How can a helical binder grip a surface that mixes acids, amides, exposed tyrosines and a methionine, spread over strands and loops? Covering the oily groups can pay, but each polar group stripped of water needs a new partner. That is the challenge of this site on a fimbrial protein from Citrobacter.

The target: MNKLIALLLSGLVWGNSACAADTLEYDFTGRVTETTCKVELYDMNGSSATSITGVFKRDAMPAIGDIVWTYAGGMYSNAFYFRVTCPSGNTMTEVTGKISTSQEVDAATMALKNMNDSTNQFGIVLKDTDQNKMIDFSTVENTQSFTQQGDTRVADFNFDVGIVRYGESVGYGYVASSIVFSATFQ

The starting minibinder, 69 residues long: DEDELREAYQARLEATKRRSRELRKSADPEDRARAKRLGAQAKAIAFFLQLPGDERDPEALEEKLEALQ

Co-folded model of the target and the binder:
């Protein structure tokens, strides 16, 4: 099926849709420069994961650039955090977190483009909720001090995930992306 | 009205998420347990806000939030 047919079908769906749901999924890769430390992904309940999945519902087709920050995931919220954990004897006092990606980013919306289906132009955006800044996957950094928890020192990097329409071609199905979280120490 | 209700719950969602993040950092295990309960409350509010307006039931949400305290 070519792009013109997909655009016509997308237009018909948009004009007729009262509510639609898509599945989102994104994977992460954690990197740390200190081998005695680790990074893990957690949801708001403190459950660890290797990916975030969820479902978003649309009451109406959003305009290009409009971000949906709340989604009906049932099992997951739009909030998550990376935790850097180090031994308590570690002498470093701060850790800087940064999110990057090898995926294409839409410059106008800062969205990770949908790696699952390029004809379904919904993507994922992230907001750093510690600093209230949108993630651009290139320059935004967050530096956190460690806090003591038992025999370890931890630093959390908090985010909200949103879904944004970045193009005219839309459909249903999966919106998928991947990111790299990197931690450096000082 | 319905816009005011939505705005109030949206503000409550953000405050609940913030408080959960603050308590997560505490040295006190009881505070960290409360952070998890606040996380569960935030998820319930977020789910409520994403429902179509005619499917939103504030009374049912408040009962669920009370049970999650």
């Amino acid at each position: 099926m070519n792009k013109l047919i997909a655009l016509l079908l997308s237009g018909l769906v948009w004009g007729n849709s009262a509510c639609a749901a898509d599945t989102l999924e994104y994977d992460f890769t954690g990197r740390v420069t200190e081998t005695t430390c680790k990074v893990e992904l957690y949801d708001m309940n403190g459950s660890s994961a290797t990916s975030i999945t969820g479902v978003f519902k649309r009451d109406a087709m959003p305009a290009i650039g409009d971000i949906v920050w709340t989604y009906a995931g049932g099992m997951y919220s739009n909030a998550f955090y990376f935790r850097v954990t180090c031994p308590s004897g570690n002498t470093m006092t701060e850790v800087t977190g940064k999110i990057s990606t090898s995926q294409e980013v839409d410059a106008a919306t800062m969205a990770l483009k949908n790696m699952n289906d390029s004809t379904n132009q919904f993507g994922i955006v992230l907001k750093d909720t510690d600093q209230n800044k949108m993630i651009d996957f290139s320059t935004v950094e967050n530096t956190q001090s460690f806090t003591q928890q038992g025999d370890t020192r931890v630093a959390d990097f908090n985010f909200d995930v949103g879904i944004v329409r970045y193009g005219e071609s839309v459909g249903y199905g999966y919106v998928a992306s991947s990111i790299v979280f990197s931690a450096t120490f000082q | 009205d319905e816009d005011e209700l939505r705005e109030a719950y949206q503000a409550r969602l953000e405050a609940t998420k913030r408080r959960s993040r603050e308590l997560r950092k505490s040295a006190d295990p009881e505070d960290r347990a409360r952070a998890k309960r606040l996380g569960a409350q935030a998820k319930a509010i977020a789910f409520f806000l994403q429902l179509p307006g005619d499917e939103r039931d504030p009374e049912a949400l408040e009962e669920k939030l009370e049970a999650l305290q």

All structures and binding effects here are computed estimates that only experiments could confirm. Each step alters the running best, initially this starting binder.

Problem: Ser20, on the binder's first helix, only grazes the target's Met44. In predicted binding, is S20W an improvement or a regression?

Solution: An improvement, and S20W is carried forward. The tryptophan lies against target Met44, Ala79 and Tyr81. Its broad ring probably buries a hydrophobic patch that serine is too small to cover. Binder Lys25 also comes to rest on target Asp156.

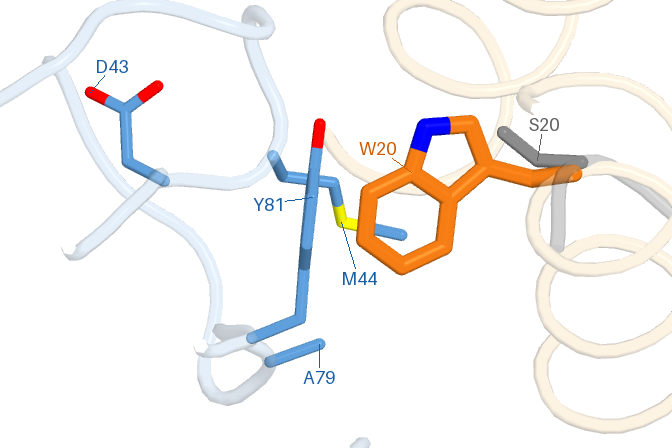
S20W, with the old side chain gray, the new one orange, and target Asp43, Met44, Ala79 and Tyr81 blue. In every panel, a dashed line is a polar contact in that particular model; some don't hold up in repeat predictions, and the text doesn't count them.

Problem: Lys17, on the same helix, forms a salt bridge with target Asp160. Assume K17R is introduced. Is binding predicted to drop?

Solution: Yes, it is predicted to drop sharply, so lysine stays. Arginine keeps the salt bridge, while binder Gln50 loses touch with target Ala72. That hardly explains so large a loss, though the broader guanidinium group may fit less well.

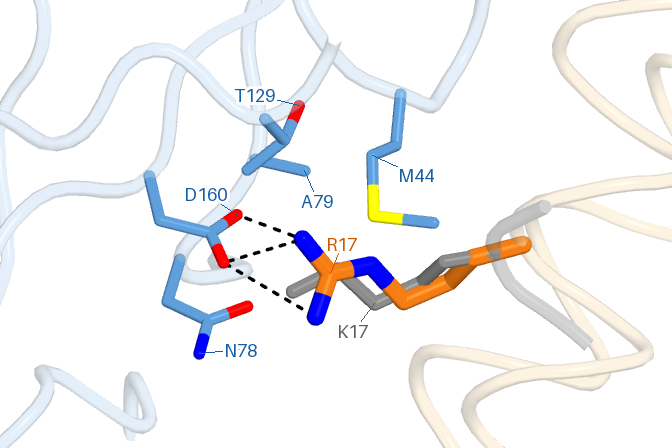
K17R near target Met44, Asn78 and Asp160.

Problem: Arg24, late in the first helix, pairs with target Asp156, hydrogen-bonds to Asn158, rests on Tyr81 and makes a backbone hydrogen bond with Gln149. It also lies near the target's positive Arg83. Were the binder to carry R24V, how would it fare?

Solution: Likely far worse, and arginine remains. The model finds no reliable binding position. A short, nonpolar valine presumably cannot replace that polar network, whatever repulsion it relieves.

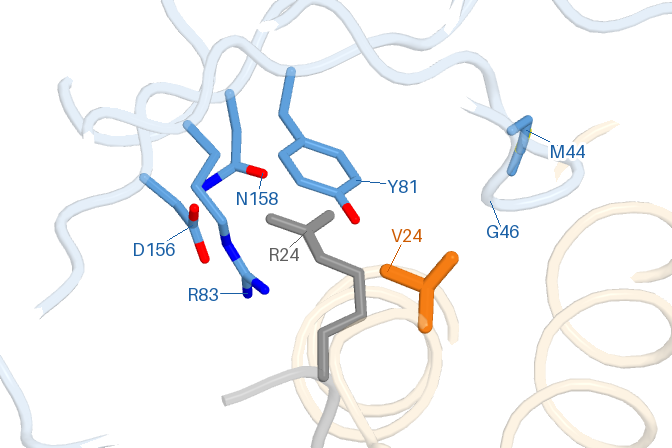
R24V near target Tyr81, Arg83, Asp156 and Asn158.

Problem: Ala46, on the binder's second helix, just reaches target Thr70. Which better describes the A46L variant, a stronger binder than the running best or a weaker one?

Solution: A stronger binder, by prediction, and A46L is kept. Leucine nestles against target Thr70, Ser77 and Asn78, probably filling space that alanine leaves empty. Even polar residues offer carbon surfaces for close packing.

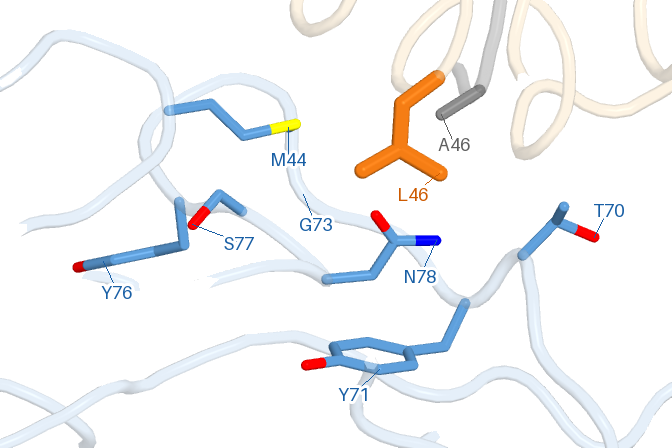
A46L beside target Thr70, Ser77 and Asn78.

Problem: Arg21, on the first helix, leans on target Asn158. Is R21F likely to strengthen binding?

Solution: No, it is predicted to weaken binding greatly, and is set aside. No dependable arrangement of the complex emerges. A rigid, oily ring may suit these polar surroundings less than a flexible, charged chain does.

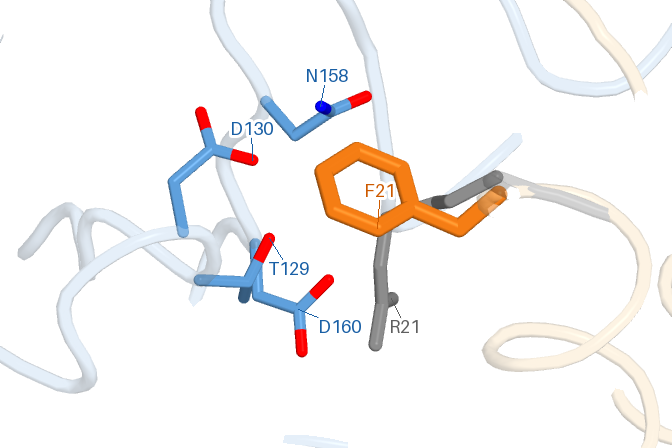
R21F, overlaid on the earlier design's pose, near target Thr129, Asp130, Asn158 and Asp160.

Problem: Consider Q10A+R32L+K43E. Gln10, on the first helix, brushes target Thr70. On the second, Arg32 skims target Gln149, while Lys43 rests on target Asn45 and hydrogen-bonds to the backbone of Met75. Is this trio an improvement or a regression?

Solution: A predicted improvement, and all three join the running best. Ala10 has no lasting contact, Leu32 settles against target Gln149, and Glu43 hydrogen-bonds to target Asn45 and lies against Tyr76. Binder Ser26 gains a backbone hydrogen bond with target Gln149, while binder Lys25 leaves target Asp156. A closer fit around Gln149 may help, but no single substitution can take the credit.

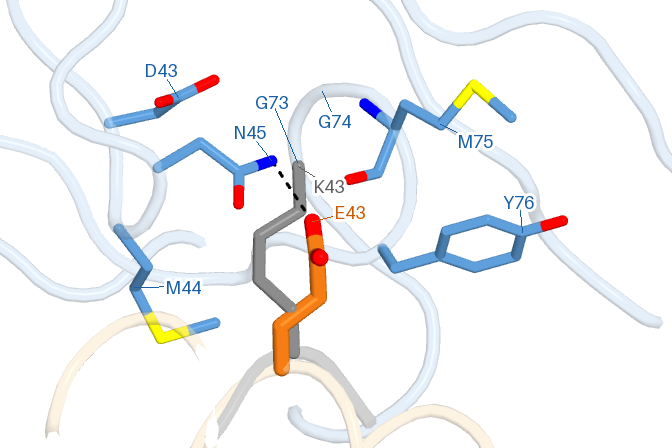
K43E among target Asn45, Met75 and Tyr76.

Problem: Gln50, on the second helix, sits against target Thr70 and Tyr71 and makes backbone-mediated hydrogen bonds with Lys57 and Thr70. Assume Q50N is introduced. Is binding predicted to drop?

Solution: No, it is predicted to stay about level, and the running best keeps glutamine. Asparagine touches target Tyr71 and Ala72 and hydrogen-bonds to their backbone. This loop apparently offers partners for an amide of either length.

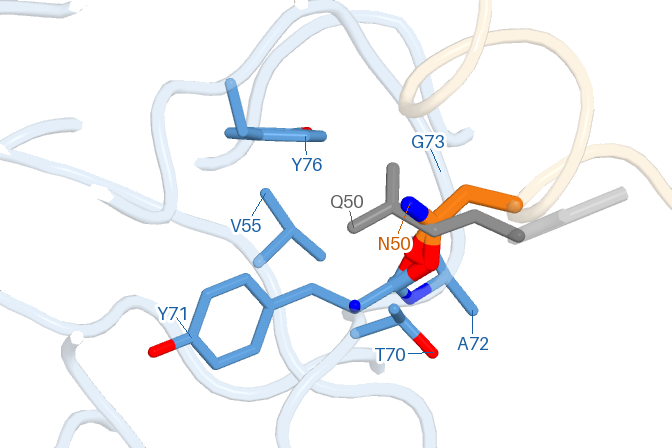
Q50N beside target Thr70, Tyr71 and Ala72.

Problem: Binder Arg24 holds its network around target Asp156, binder Glu43 engages target Asn45 and Tyr76, and Leu51, in a binder loop, lightly touches target Lys57. Were the binder to carry R24M+E43D+L51A, how would it fare?

Solution: Likely far worse, so none is retained. The binder cannot be placed with confidence. Losing Arg24 is a plausible cause, given R24V and methionine's inability to form a salt bridge, but the three effects cannot be separated.

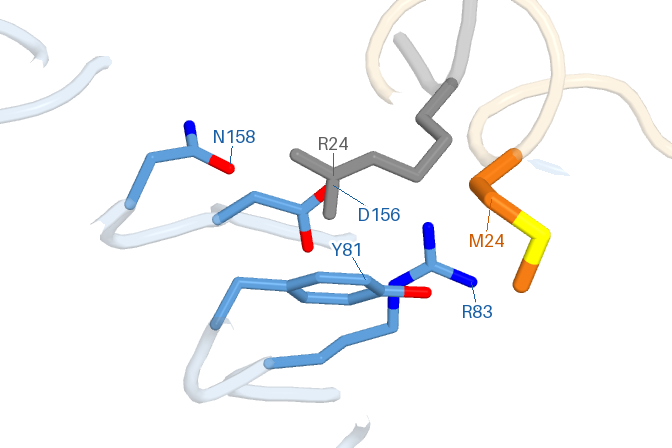
R24M facing target Tyr81, Arg83, Asp156 and Asn158.

Problem: In the running best, Lys17 lies along target Met44, hydrogen-bonds to Asn78 and pairs with Asp160. Does K17F make a stronger binder or a weaker one?

Solution: A much weaker one, as modelled, and lysine stays. No convincing bound arrangement appears. Phenylalanine could in principle pack with methionine, but it supplies neither polar interaction, and its ring may crowd the site.

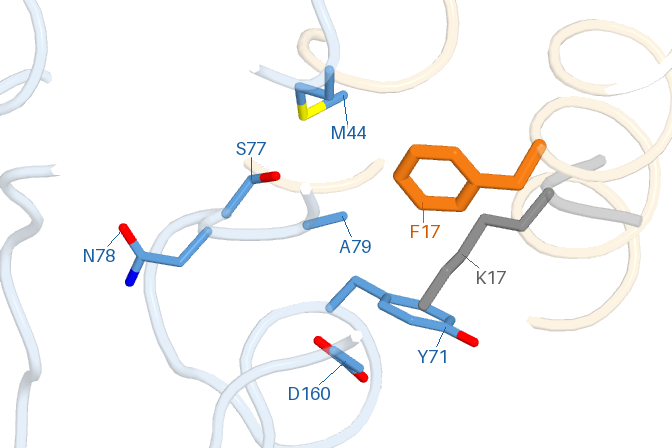
K17F among target Met44, Asn78, Ala79 and Asp160.

Problem: Leu32, on the second helix, rests against target Gln149. Is L32F likely to strengthen binding?

Solution: No, it is expected to weaken it, so leucine remains. The ring gives up Gln149 and makes only glancing contact with target Arg83. Shape seems to matter more here than added hydrophobic area.

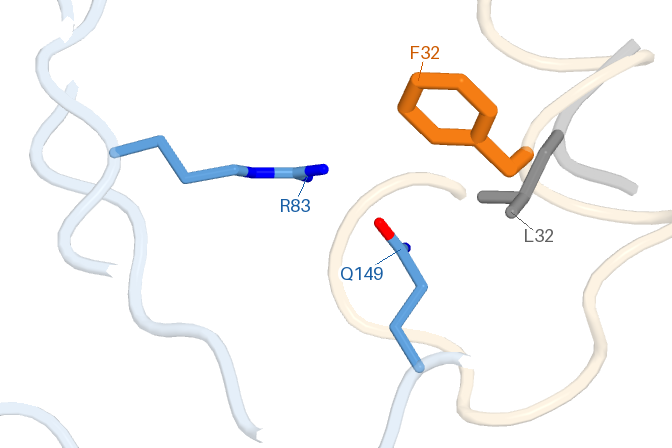
L32F near target Arg83 and Gln149.

Problem: Glu14, on the first helix, sits close to target Asp160, another negative charge. For binding, is E14L an improvement or a regression?

Solution: A predicted regression, and glutamate stays. Leucine finds no stable contact, and binder Gln50 loses its hydrogen bond and packing with target Thr70. Removing a repulsion ought to help, so the local contacts do not explain this; the loss farther away may contribute.

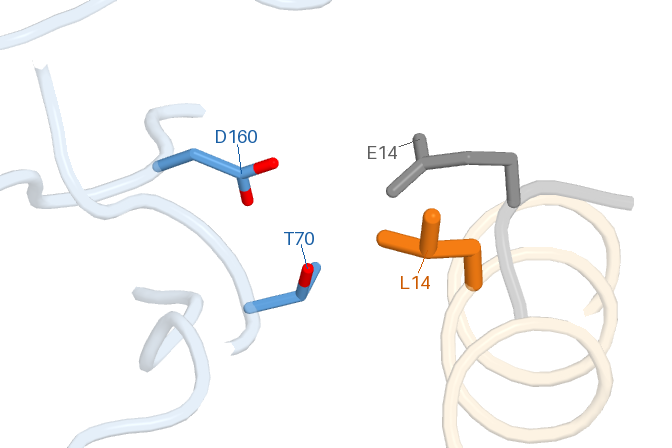
E14L with target Thr70 and Asp160.

Problem: Binder Arg21 leans on target Asn158, Lys25 at the end of the first helix makes a backbone hydrogen bond with target Thr147, and binder Glu43 meets target Asn45 and Tyr76. Assume R21L+K25Y+E43D is introduced. Is binding predicted to drop?

Solution: Yes, a steep fall is predicted, and all three are discarded. The model yields no trustworthy placement. As with R21F, a hydrophobic residue replaces Arg21, which may be the trouble. Yet E43D appears in two failed combinations and is not tested alone, and K25Y may also contribute.

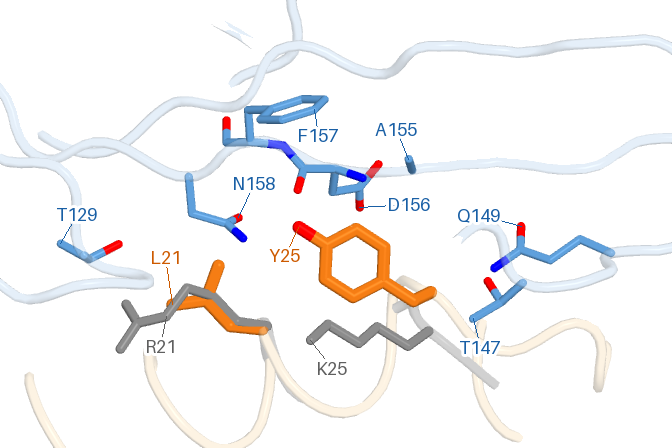
K25Y and R21L, overlaid on the earlier design's pose, near target Thr147, Gln149, Asp156 and Asn158.

Problem: Return to binder Lys17 and its target partners Met44, Asn78 and Asp160. Were the binder to carry K17V, how would it fare against the running best?

Solution: Likely worse, so lysine is again retained. Valine scarcely reaches target Met44 and Ala79, and the binder shifts. Its Arg21 now pairs with target Asp160, its Arg24 presses on target Asp156 and its Leu46 on target Met44. Its Glu14 moves away from Asp160, and its Gln50 loses target Thr70. The new contacts may partly compensate. Together, the three replacements suggest that position 17 needs both lysine's charge and its slender shape.

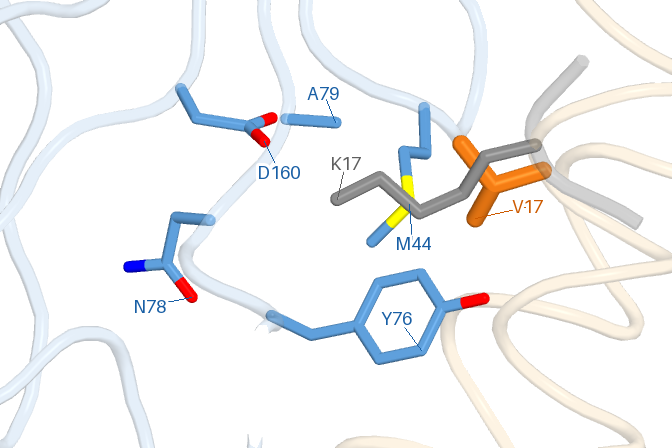
K17V near target Met44, Asn78, Ala79 and Asp160.

Problem: Glu43, on the second helix, hydrogen-bonds to target Asn45 and lies against Tyr76. Which better describes the E43G variant, a stronger binder or a weaker one?

Solution: Neither; it is predicted to bind about equally, and the running best keeps glutamate. Glycine merely brushes target Met44. The glutamate's contacts therefore seem to add little, perhaps only repaying the cost of shedding water.

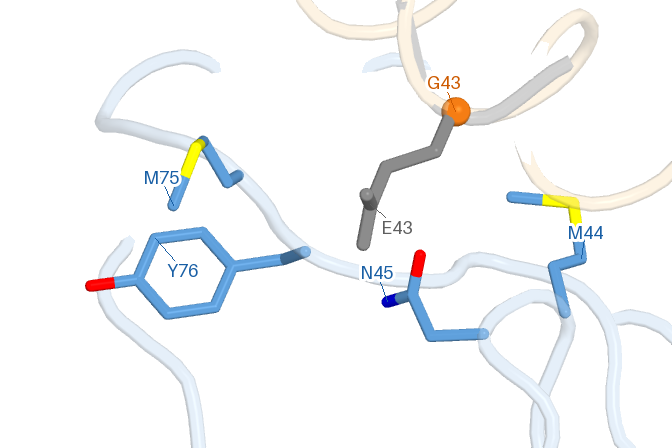
E43G beside target Met44, Asn45, Met75 and Tyr76.

Problem: Ala42, also on the second helix, makes faint contact with target Met44. Is A42K likely to strengthen binding?

Solution: No, predicted binding is far weaker, and alanine stays. Lysine lies against target Met44 and hydrogen-bonds to its backbone, but the binder moves. Its Lys25 gains target Gln144 and Asp156, and its Leu46 gains Met44, while its Trp20 loses target Ala79 and its Gln50 loses target Thr70. The longer side chain probably pushes the binder out of a better fit.

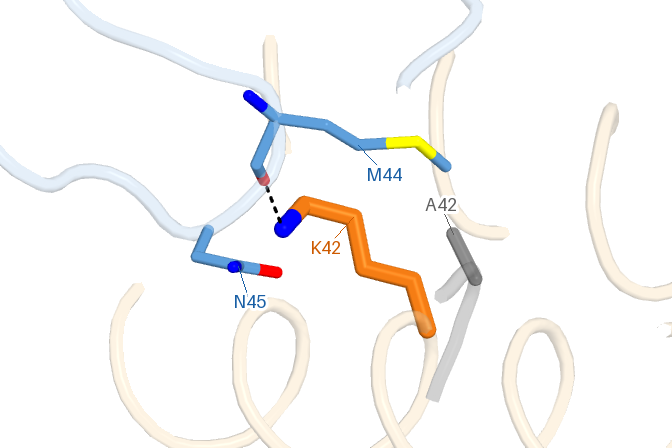
A42K next to target Met44 and Asn45.

The best design overall carries Q10A+S20W+R32L+K43E+A46L. It is predicted to bind far better than the start, with a confidently modelled interface.

Its sequence: DEDELREAYAARLEATKRRWRELRKSADPEDLARAKRLGAQAEAILFFLQLPGDERDPEALEEKLEALQ

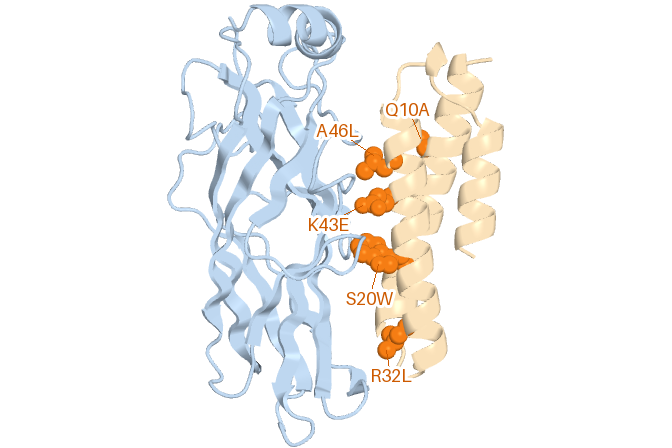
The final complex, with the target pale blue, the binder pale orange and the side chains that differ from the start as orange spheres.

What, then, does this target want? The predictions favor hydrophobic side chains where there is room for them: tryptophan at binder position 20, over target Met44, Ala79 and Tyr81, and leucine at 46, against target Thr70, Ser77 and Asn78. Around the tryptophan they favor long, positive side chains, with Lys17 reaching target Asp160, Arg21 on target Asn158, and Arg24 linking target Asp156, Asn158 and Tyr81.

Leucine at binder position 32 suits target Gln149 better than phenylalanine does, either amide serves at 50, and 43 tolerates even glycine. The predictions discourage trading the basic residues at 17, 21 and 24 for hydrophobic ones, treating arginine as equivalent to lysine at 17, replacing Glu14 with leucine, and putting a long side chain such as lysine in place of the small Ala42.